User: What is the target? These are the starting sequences.

Target: MKNQNISQVDMMRNKSMMGATSQMQQLGKGKRKYSLKMEKTNKKFLAKLMTELKKQVASYGESQQAKGMVSFLNYVEREAGKKEAKKVNAEIKITFAELNFLKQTVKESIVGMEKMEFKWYQIFKKIIIKMMIKQYKLLFEDINK

Binder: DLSFFFSSRMQEIFQAVNRLERVLDYLVENGGPDAKREARRAYLRFIDRYLSDEGDEDARELRRRALRALAS

Computed backbone of the complex, before any changes:
Amino acid sequence: MKNQNISQVDMMRNKSMMGATSQMQQLGKGKRKYSLKMEKTNKKFLAKLMTELKKQVASYGESQQAKGMVSFLNYVEREAGKKEAKKVNAEIKITFAELNFLKQTVKESIVGMEKMEFKWYQIFKKIIIKMMIKQYKLLFEDINK
Amino acid sequence: DLSFFFSSRMQEIFQAVNRLERVLDYLVENGGPDAKREARRAYLRFIDRYLSDEGDEDARELRRRALRALAS
Repeated sequence: MKNQNISQVDMMRNKSMMGATSQMQQLGKGKRKYSLKMEKTNKKFLAKLMTELKKQVASYGESQQAKGMVSFLNYVEREAGKKEAKKVNAEIKITFAELNFLKQTVKESIVGMEKMEFKWYQIFKKIIIKMMIKQYKLLFEDINK
Repeated sequence: DLSFFFSSRMQEIFQAVNRLERVLDYLVENGGPDAKREARRAYLRFIDRYLSDEGDEDARELRRRALRALAS
């Protein structure tokens, strides 16, 4: 049976890296004027997503685009990991190109997970993937506000 | 890789799920006509052993959904 396990690495390689080349070239560049706001649980999730994406980008060697992406991923990981002041929703300032990259990455992850097929005895894995889809959709909603 | 989004407890559960699925892969490839019933029994034992912890919200949700799936 074919492997139905979809990782962020596979999604990154097959879609974001090939289809979003111009956006990748703009990551880590420009003035960050867009304020990304989200709830605490989604910030924690975003920080973990940044950590995983950094691991995947490191596997593709060093280029100017990869350096810019790593800089962006490091920045968002740090900002999403900051503890909030009591009455202030922490905002993460990013560029519109960086926003579009995040939107595309999360959307493509959701689409990829929704296409997964499971053997009849993979009940737990199927449920876990559905729970992950829910988390990604909540993140996507926050990113799109 | 998928487990990095969950708590430490869910990560342990996910690793246990991977071990269970390897056993089920073997049973399905080498099992007789009772493989489906044996898989159901294995799931129920897994739920009792690994998903009885009420301290983790994701684990409770997994238990709830798993029991519902097995009831159908």

Reply: It is the flagellar protein FliJ from Fusobacteriia. The site includes a target loop bearing W120, Y121 and Q122, a largely hydrophobic helical stretch from I123 to Y136, and another helical patch around F45, K48 and E52. All structures and binding outcomes here are computed predictions, not assay results. The starting binder is our baseline until a design improves on it.

User: Binder E21 lies against target Q122 and forms a salt bridge with K125, binder L51 has no steady contact, and binder L62 rests on target I127 and I128. How does binding shift, if at all, with E21Q, L51V and L62A?

Reply: Predicted binding shifts sharply downward, and no reliable bound structure emerges. Glutamine removes a charge and alanine removes hydrophobic bulk. Either could matter, but this design cannot separate the mutations.

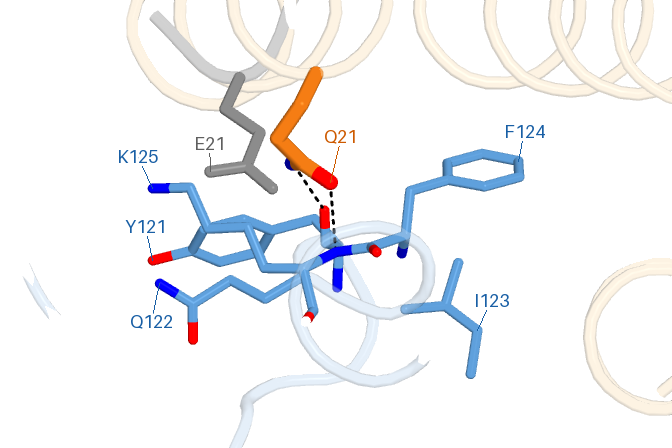
E21Q beside target Y121 through K125, with the old side chain gray, the new one orange and target residues blue. The close-ups each come from a single predicted structure, whose polar contacts are dashed; the description keeps to bonds found in a majority of the models.

User: Binder V17 and A66 touch target F124, and binder K36 lies along target W120. Is the effect of V17S, K36N and A66Q positive, negative or null?

Reply: Strongly negative in the prediction, with no trustworthy placement of the binder. Polar groups may suit the surroundings of target F124 poorly, though no single mutation can be blamed.

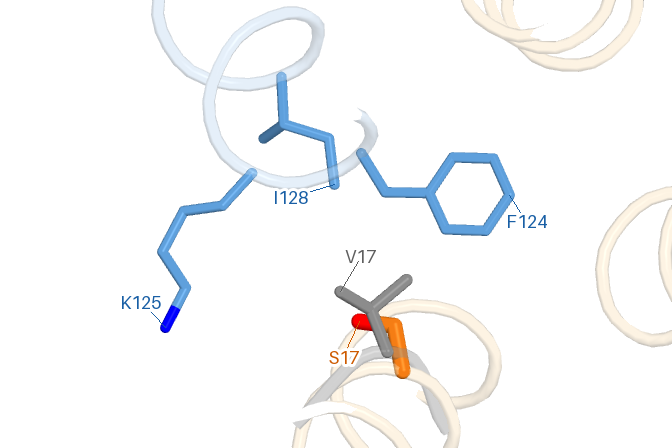
V17S laid onto the baseline pose, near target F124, K125 and I128.

User: Binder F4 touches target K48 and E52, binder F6 covers target I128, M131 and M132, and binder A39 meets target W120. Should F4N, F6I and A39I keep, gain or lose binding?

Reply: They are expected to keep it, so the baseline stands. The pose shifts: binder N4 only grazes the target, binder I6 moves to target F45 and K48, and binder I39 reaches target Y121 as well as W120. The binder's N-terminal loop seems able to settle in several ways.

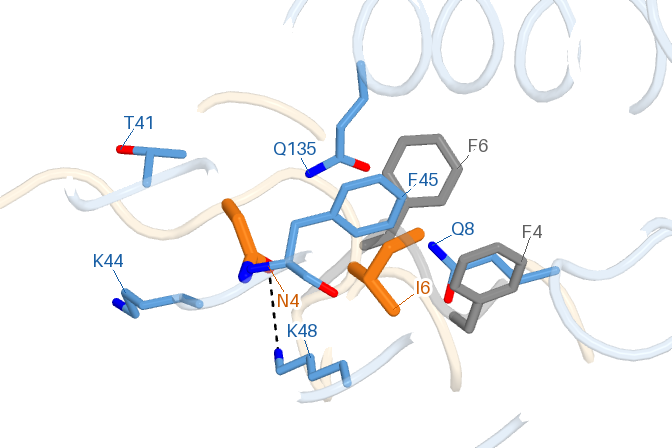
F4N and F6I near target F45 and K48, with the old binder laid onto the new pose.

User: Can I order F4Y, F46M and L62R without losing binding? Binder F4 sits on target K48 and E52, binder F46 on target F124, and binder L62 on target I127 and I128.

Reply: No, predicted binding drops steeply, and the complex is left uncertain. Arginine brings a charge against two target isoleucines, a plausible cause, although the other mutations may contribute.

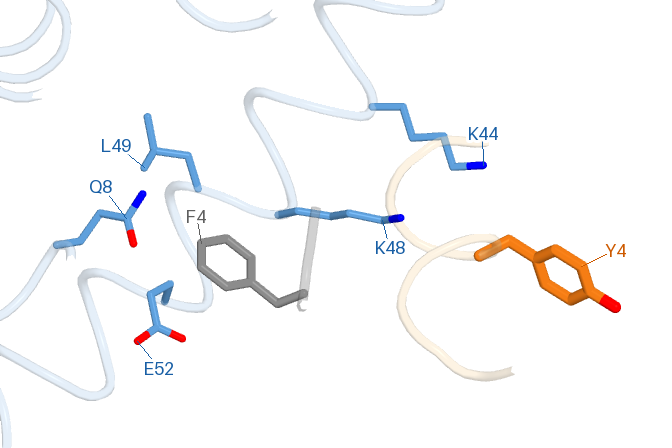
F4Y laid onto the baseline pose, near target K48, L49 and E52.

User: Does binding shift with F4L alone, replacing the binder ring that touches target K48 and E52?

Reply: It doesn't shift appreciably in the prediction, and the baseline stays. Binder L4 settles on target M132, while binder F5 leaves target F45 and Y136. The loop appears to trade contacts without needing a ring at position 4.

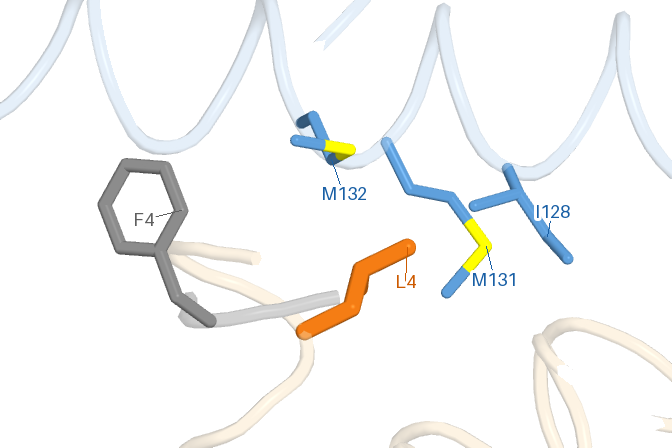
F4L near target I128, M131 and M132, with the old binder laid onto the new pose.

User: Binder I47, in the second helix, presses on target F124. What is the effect of I47T?

Reply: Negative: modelled affinity falls. Threonine hardly reaches target F124, and binder L20 loses that ring too. A shorter, more polar side chain probably leaves the phenylalanine less well enclosed.

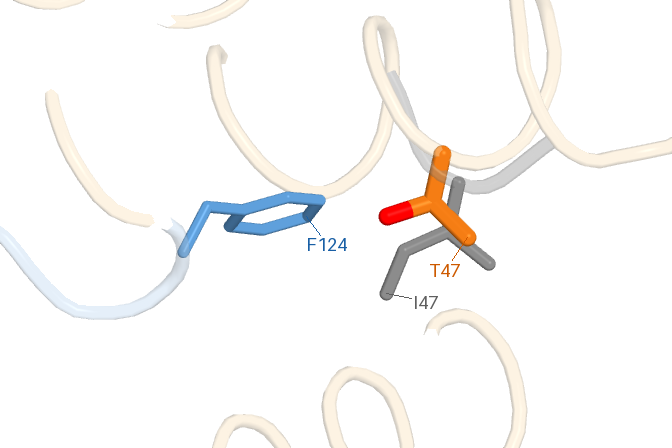
I47T beside target F124.

User: Is E21S expected to keep, gain or lose binding? The binder's glutamate touches target Q122 and pairs with K125.

Reply: It is predicted to lose a great deal, with no dependable pose. This isolates position 21. Serine has neither the reach nor the charge to pair with the target lysine, which likely explains the loss.

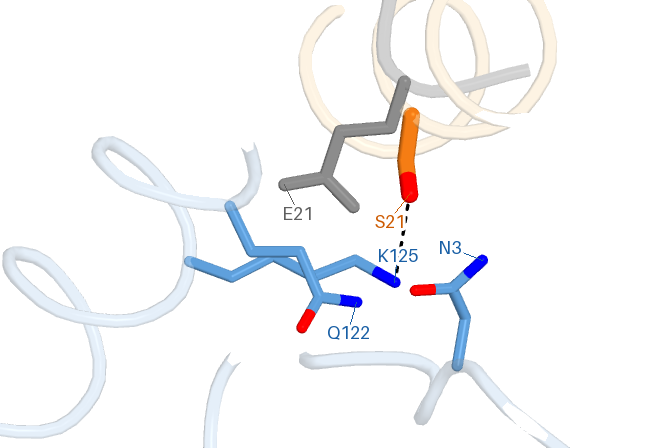
E21S with target N3, Q122 and K125.

User: Binder D1 only brushes target E52. Can I order D1L without weakening binding?

Reply: Yes, predicted binding holds steady, though the baseline remains. Leucine finds no lasting contact, so the chemistry at this tip of the binder seems to matter little.

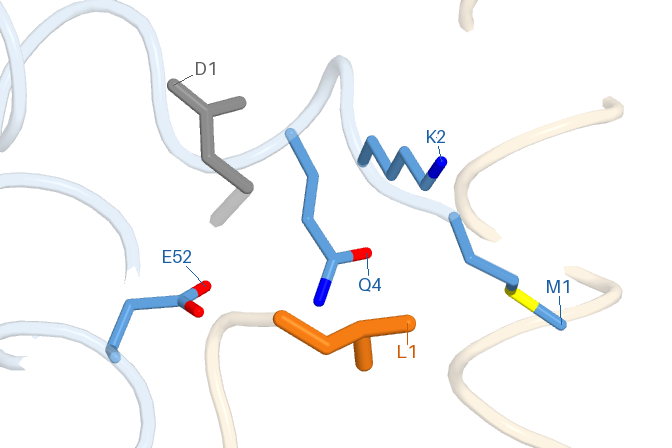
D1L near target M1, K2, Q4 and E52, with the old binder laid onto the new pose.

User: Binder F14 lies on target K125 and I128, binder L24 on target Y121, and binder L62 on target I127 and I128. Which way does binding move with F14Q, L24Y and L62R?

Reply: Far downward, by prediction, and the binder has no convincing position. Both binder residues flanking target I128 become polar, which may be costly, but their effects cannot be separated from that of L24Y.

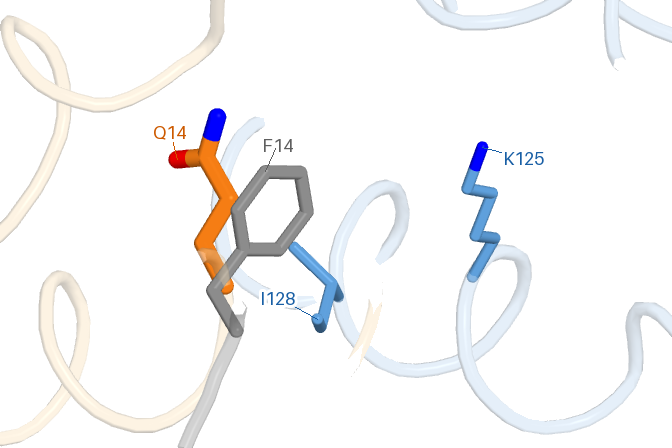
F14Q beside target K125 and I128.

User: What about L62Q alone, at that same binder contact with target I127 and I128: positive, negative or null?

Reply: Heavily negative in the model, again without a credible complex. Even an uncharged polar residue of similar size is a poor substitute. Together with the designs carrying alanine or arginine, this suggests the target isoleucines need a sizeable hydrophobic partner.

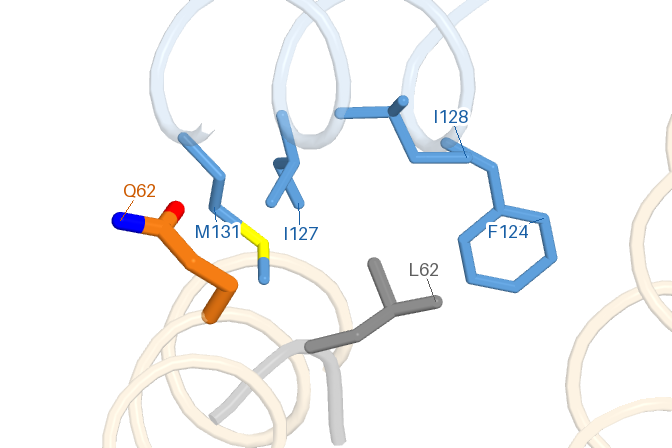
L62Q laid onto the baseline pose, near target F124, I127, I128 and M131.

User: Binder F46 rests against target F124. Should F46L keep, gain or lose binding?

Reply: It is expected to lose binding. Leucine still touches target F124, and binder L51 joins it, but binder L20 loses contact. The broad aromatic side chain may shape this pocket better than an aliphatic one.

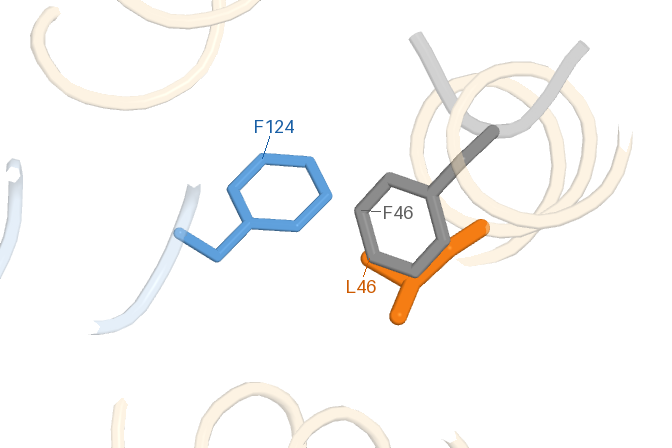
F46L beside target F124.

User: Can I order F4Y, F14Y and F46I without a loss? Binder F4 contacts target K48 and E52, binder F14 target K125 and I128, and binder F46 target F124.

Reply: No, computed binding drops substantially. Binder Y4 has no stable partner, binder Y14 keeps the old contacts and adds target I6, and binder I46 still meets target F124. Binder L20 and L62 lose target F124 and I128, respectively. Removing the ring at 46 plausibly contributes, but is not isolated here.

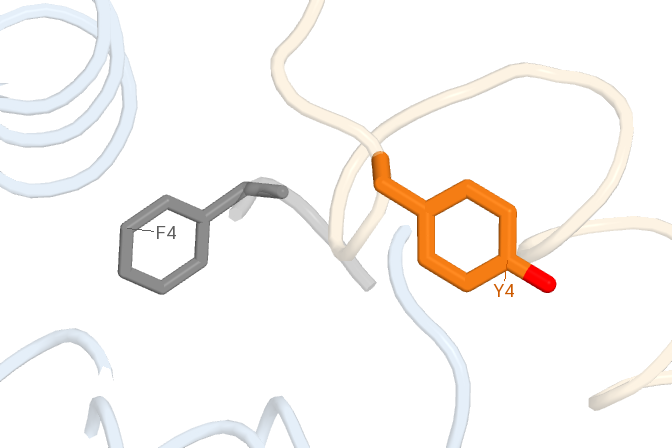
F4Y, with the old binder laid onto the new pose and no target residue close enough to draw.

User: Binder D58, in the third helix, touches target M131. How does binding shift with D58I?

Reply: Predicted binding shifts downward. Isoleucine might seem a natural partner for methionine, yet it makes no steady contact. The pose changes, with binder F4 and F5 moving onto target M131. The contacts do not clearly explain the loss.

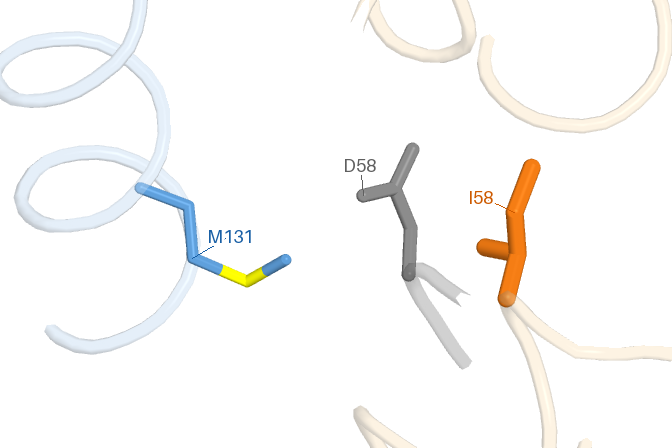
D58I with target M131.

User: Is E21A positive, negative or null, given the binder glutamate's contacts with target Q122 and K125?

Reply: Strongly negative in the prediction, and no pose is reliable. Alanine favors helices, so poor helix formation is an unlikely cause. Glutamine, serine and alanine all lack the negative charge, pointing to the salt bridge with target K125.

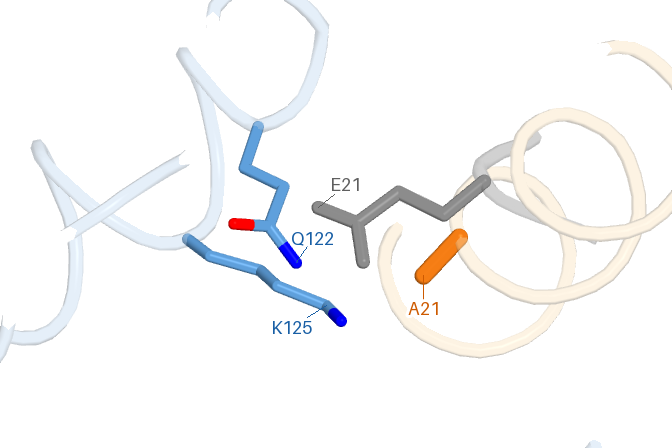
E21A beside target Q122 and K125.

User: Binder Y43 hydrogen-bonds to the backbone of target Y121 and lies against Y121, I123 and F124. Should Y43Q keep, gain or lose binding?

Reply: It is expected to gain binding, and becomes the baseline. Glutamine preserves the backbone hydrogen bond and the contacts with target I123 and F124, giving up the packing against Y121. Binder L51 and L62 now reach target F124 too. The slimmer side chain may let the binder close around that ring.

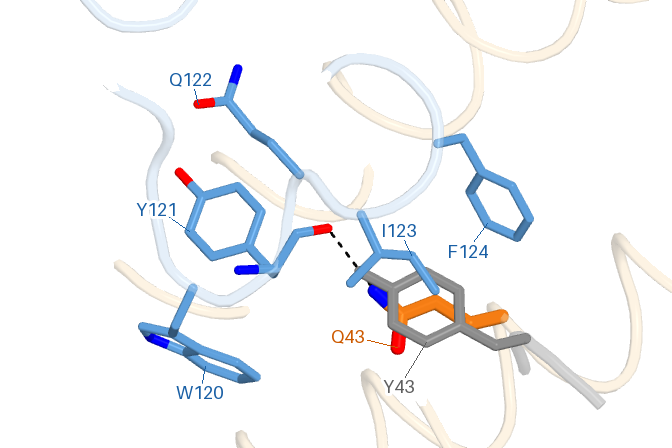
Y43Q beside target W120 through F124.

User: In this baseline, binder F4 touches target K48, L49 and E52, binder F5 touches target F45, M132 and Y136, and binder Q11 has no steady partner. Can I order F4L, F5P and Q11R without losing binding?

Reply: Yes, predicted binding improves, and all three mutations join Y43Q in the baseline. Binder L4 lies on target M132 and Y136, while binder P5 nestles among target F45, K48, L49, M132 and Y136. Binder R11 forms a salt bridge with target E52, despite the like charge of target K55 nearby. Proline may stiffen the loop and arginine may tether it. F4L alone was neutral on the earlier baseline, but no mutation here can take sole credit.

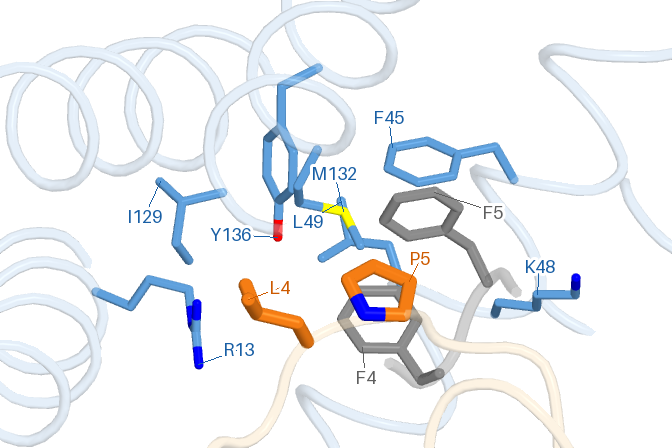
F5P and F4L among target F45, K48, L49, M132 and Y136.

User: Binder S3 makes a backbone hydrogen bond with target R13, binder P5 sits in the patch around target F45 and Y136, and binder A66 touches target F124. How does binding shift with S3F, P5V and A66N?

Reply: Steeply downward in the model, with no well-defined complex. Valine lacks proline's backbone constraint, and asparagine, like glutamine earlier, puts a larger polar group beside target F124. Either could hurt, as could the added bulk at binder position 3.

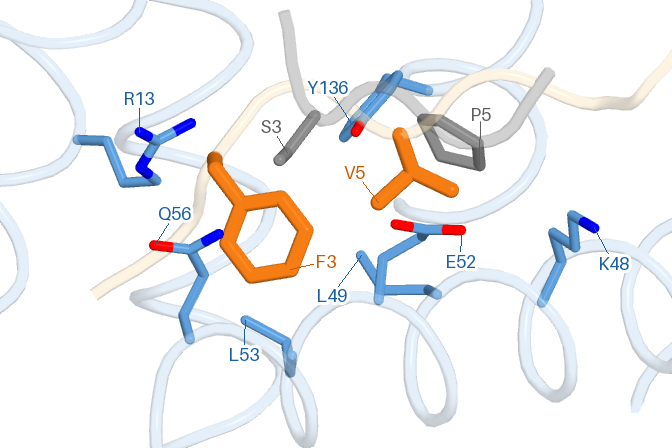
P5V and S3F near target R13, K48, L49, E52 and Y136.

User: Binder D1 now grazes target D10, binder L2 touches target I6 and V9, and binder I47 meets target F124. What is the effect of D1G, L2F and I47M?

Reply: About null, as predicted, so the baseline is unchanged. Binder G1 skims target Q56, binder F2 moves to target M113, and binder M47 stays on target F124. Unlike threonine, methionine seems long and hydrophobic enough to hold that contact.

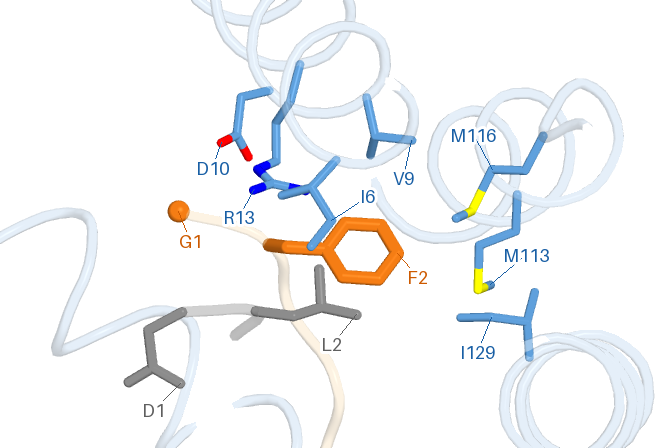
L2F and D1G near target I6, V9, D10 and M113, with the old binder laid onto the new pose.

User: Which design is best overall?

Reply: The one carrying F4L, F5P, Q11R and Y43Q. It is predicted to bind far better than the start, with a confidently modelled interface.

Final binder: DLSLPFSSRMREIFQAVNRLERVLDYLVENGGPDAKREARRAQLRFIDRYLSDEGDEDARELRRRALRALAS

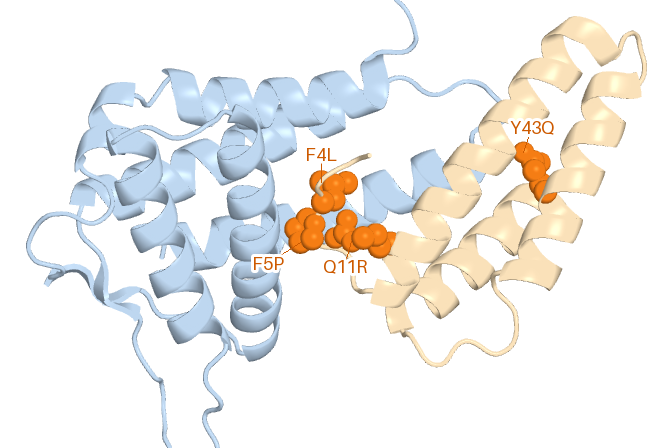
The whole final complex, with the target pale blue, the binder pale orange and side chains that differ from the start as orange spheres.

User: What does this target want from a binder?

Reply: The predictions favor a hydrophobic pocket around target F124, lined by binder V17, L20, F46, I47, L51, L62 and A66. They prefer an aromatic ring at binder 46, a sizeable nonpolar side chain at 47, and leucine at 62, which also covers target I127 and I128.

Beside that pocket, they favor binder E21 paired with target K125, and glutamine over tyrosine at binder 43, bonded to the backbone of target Y121. Binder L24, D25, V28, K36 and A39 cradle target W120 and Y121, though none was tested alone.

The binder's N-terminal loop is more adaptable. There, L4 and P5 on the patch around target M132 and Y136 are favored as a set with binder R11 facing target E52.

The predictions argue against removing the charge at binder 21, putting polar residues at 47 or 62, losing the ring at 46, or placing isoleucine at 58. Larger polar residues at binder 66 also look risky, although that evidence comes only from combined mutations.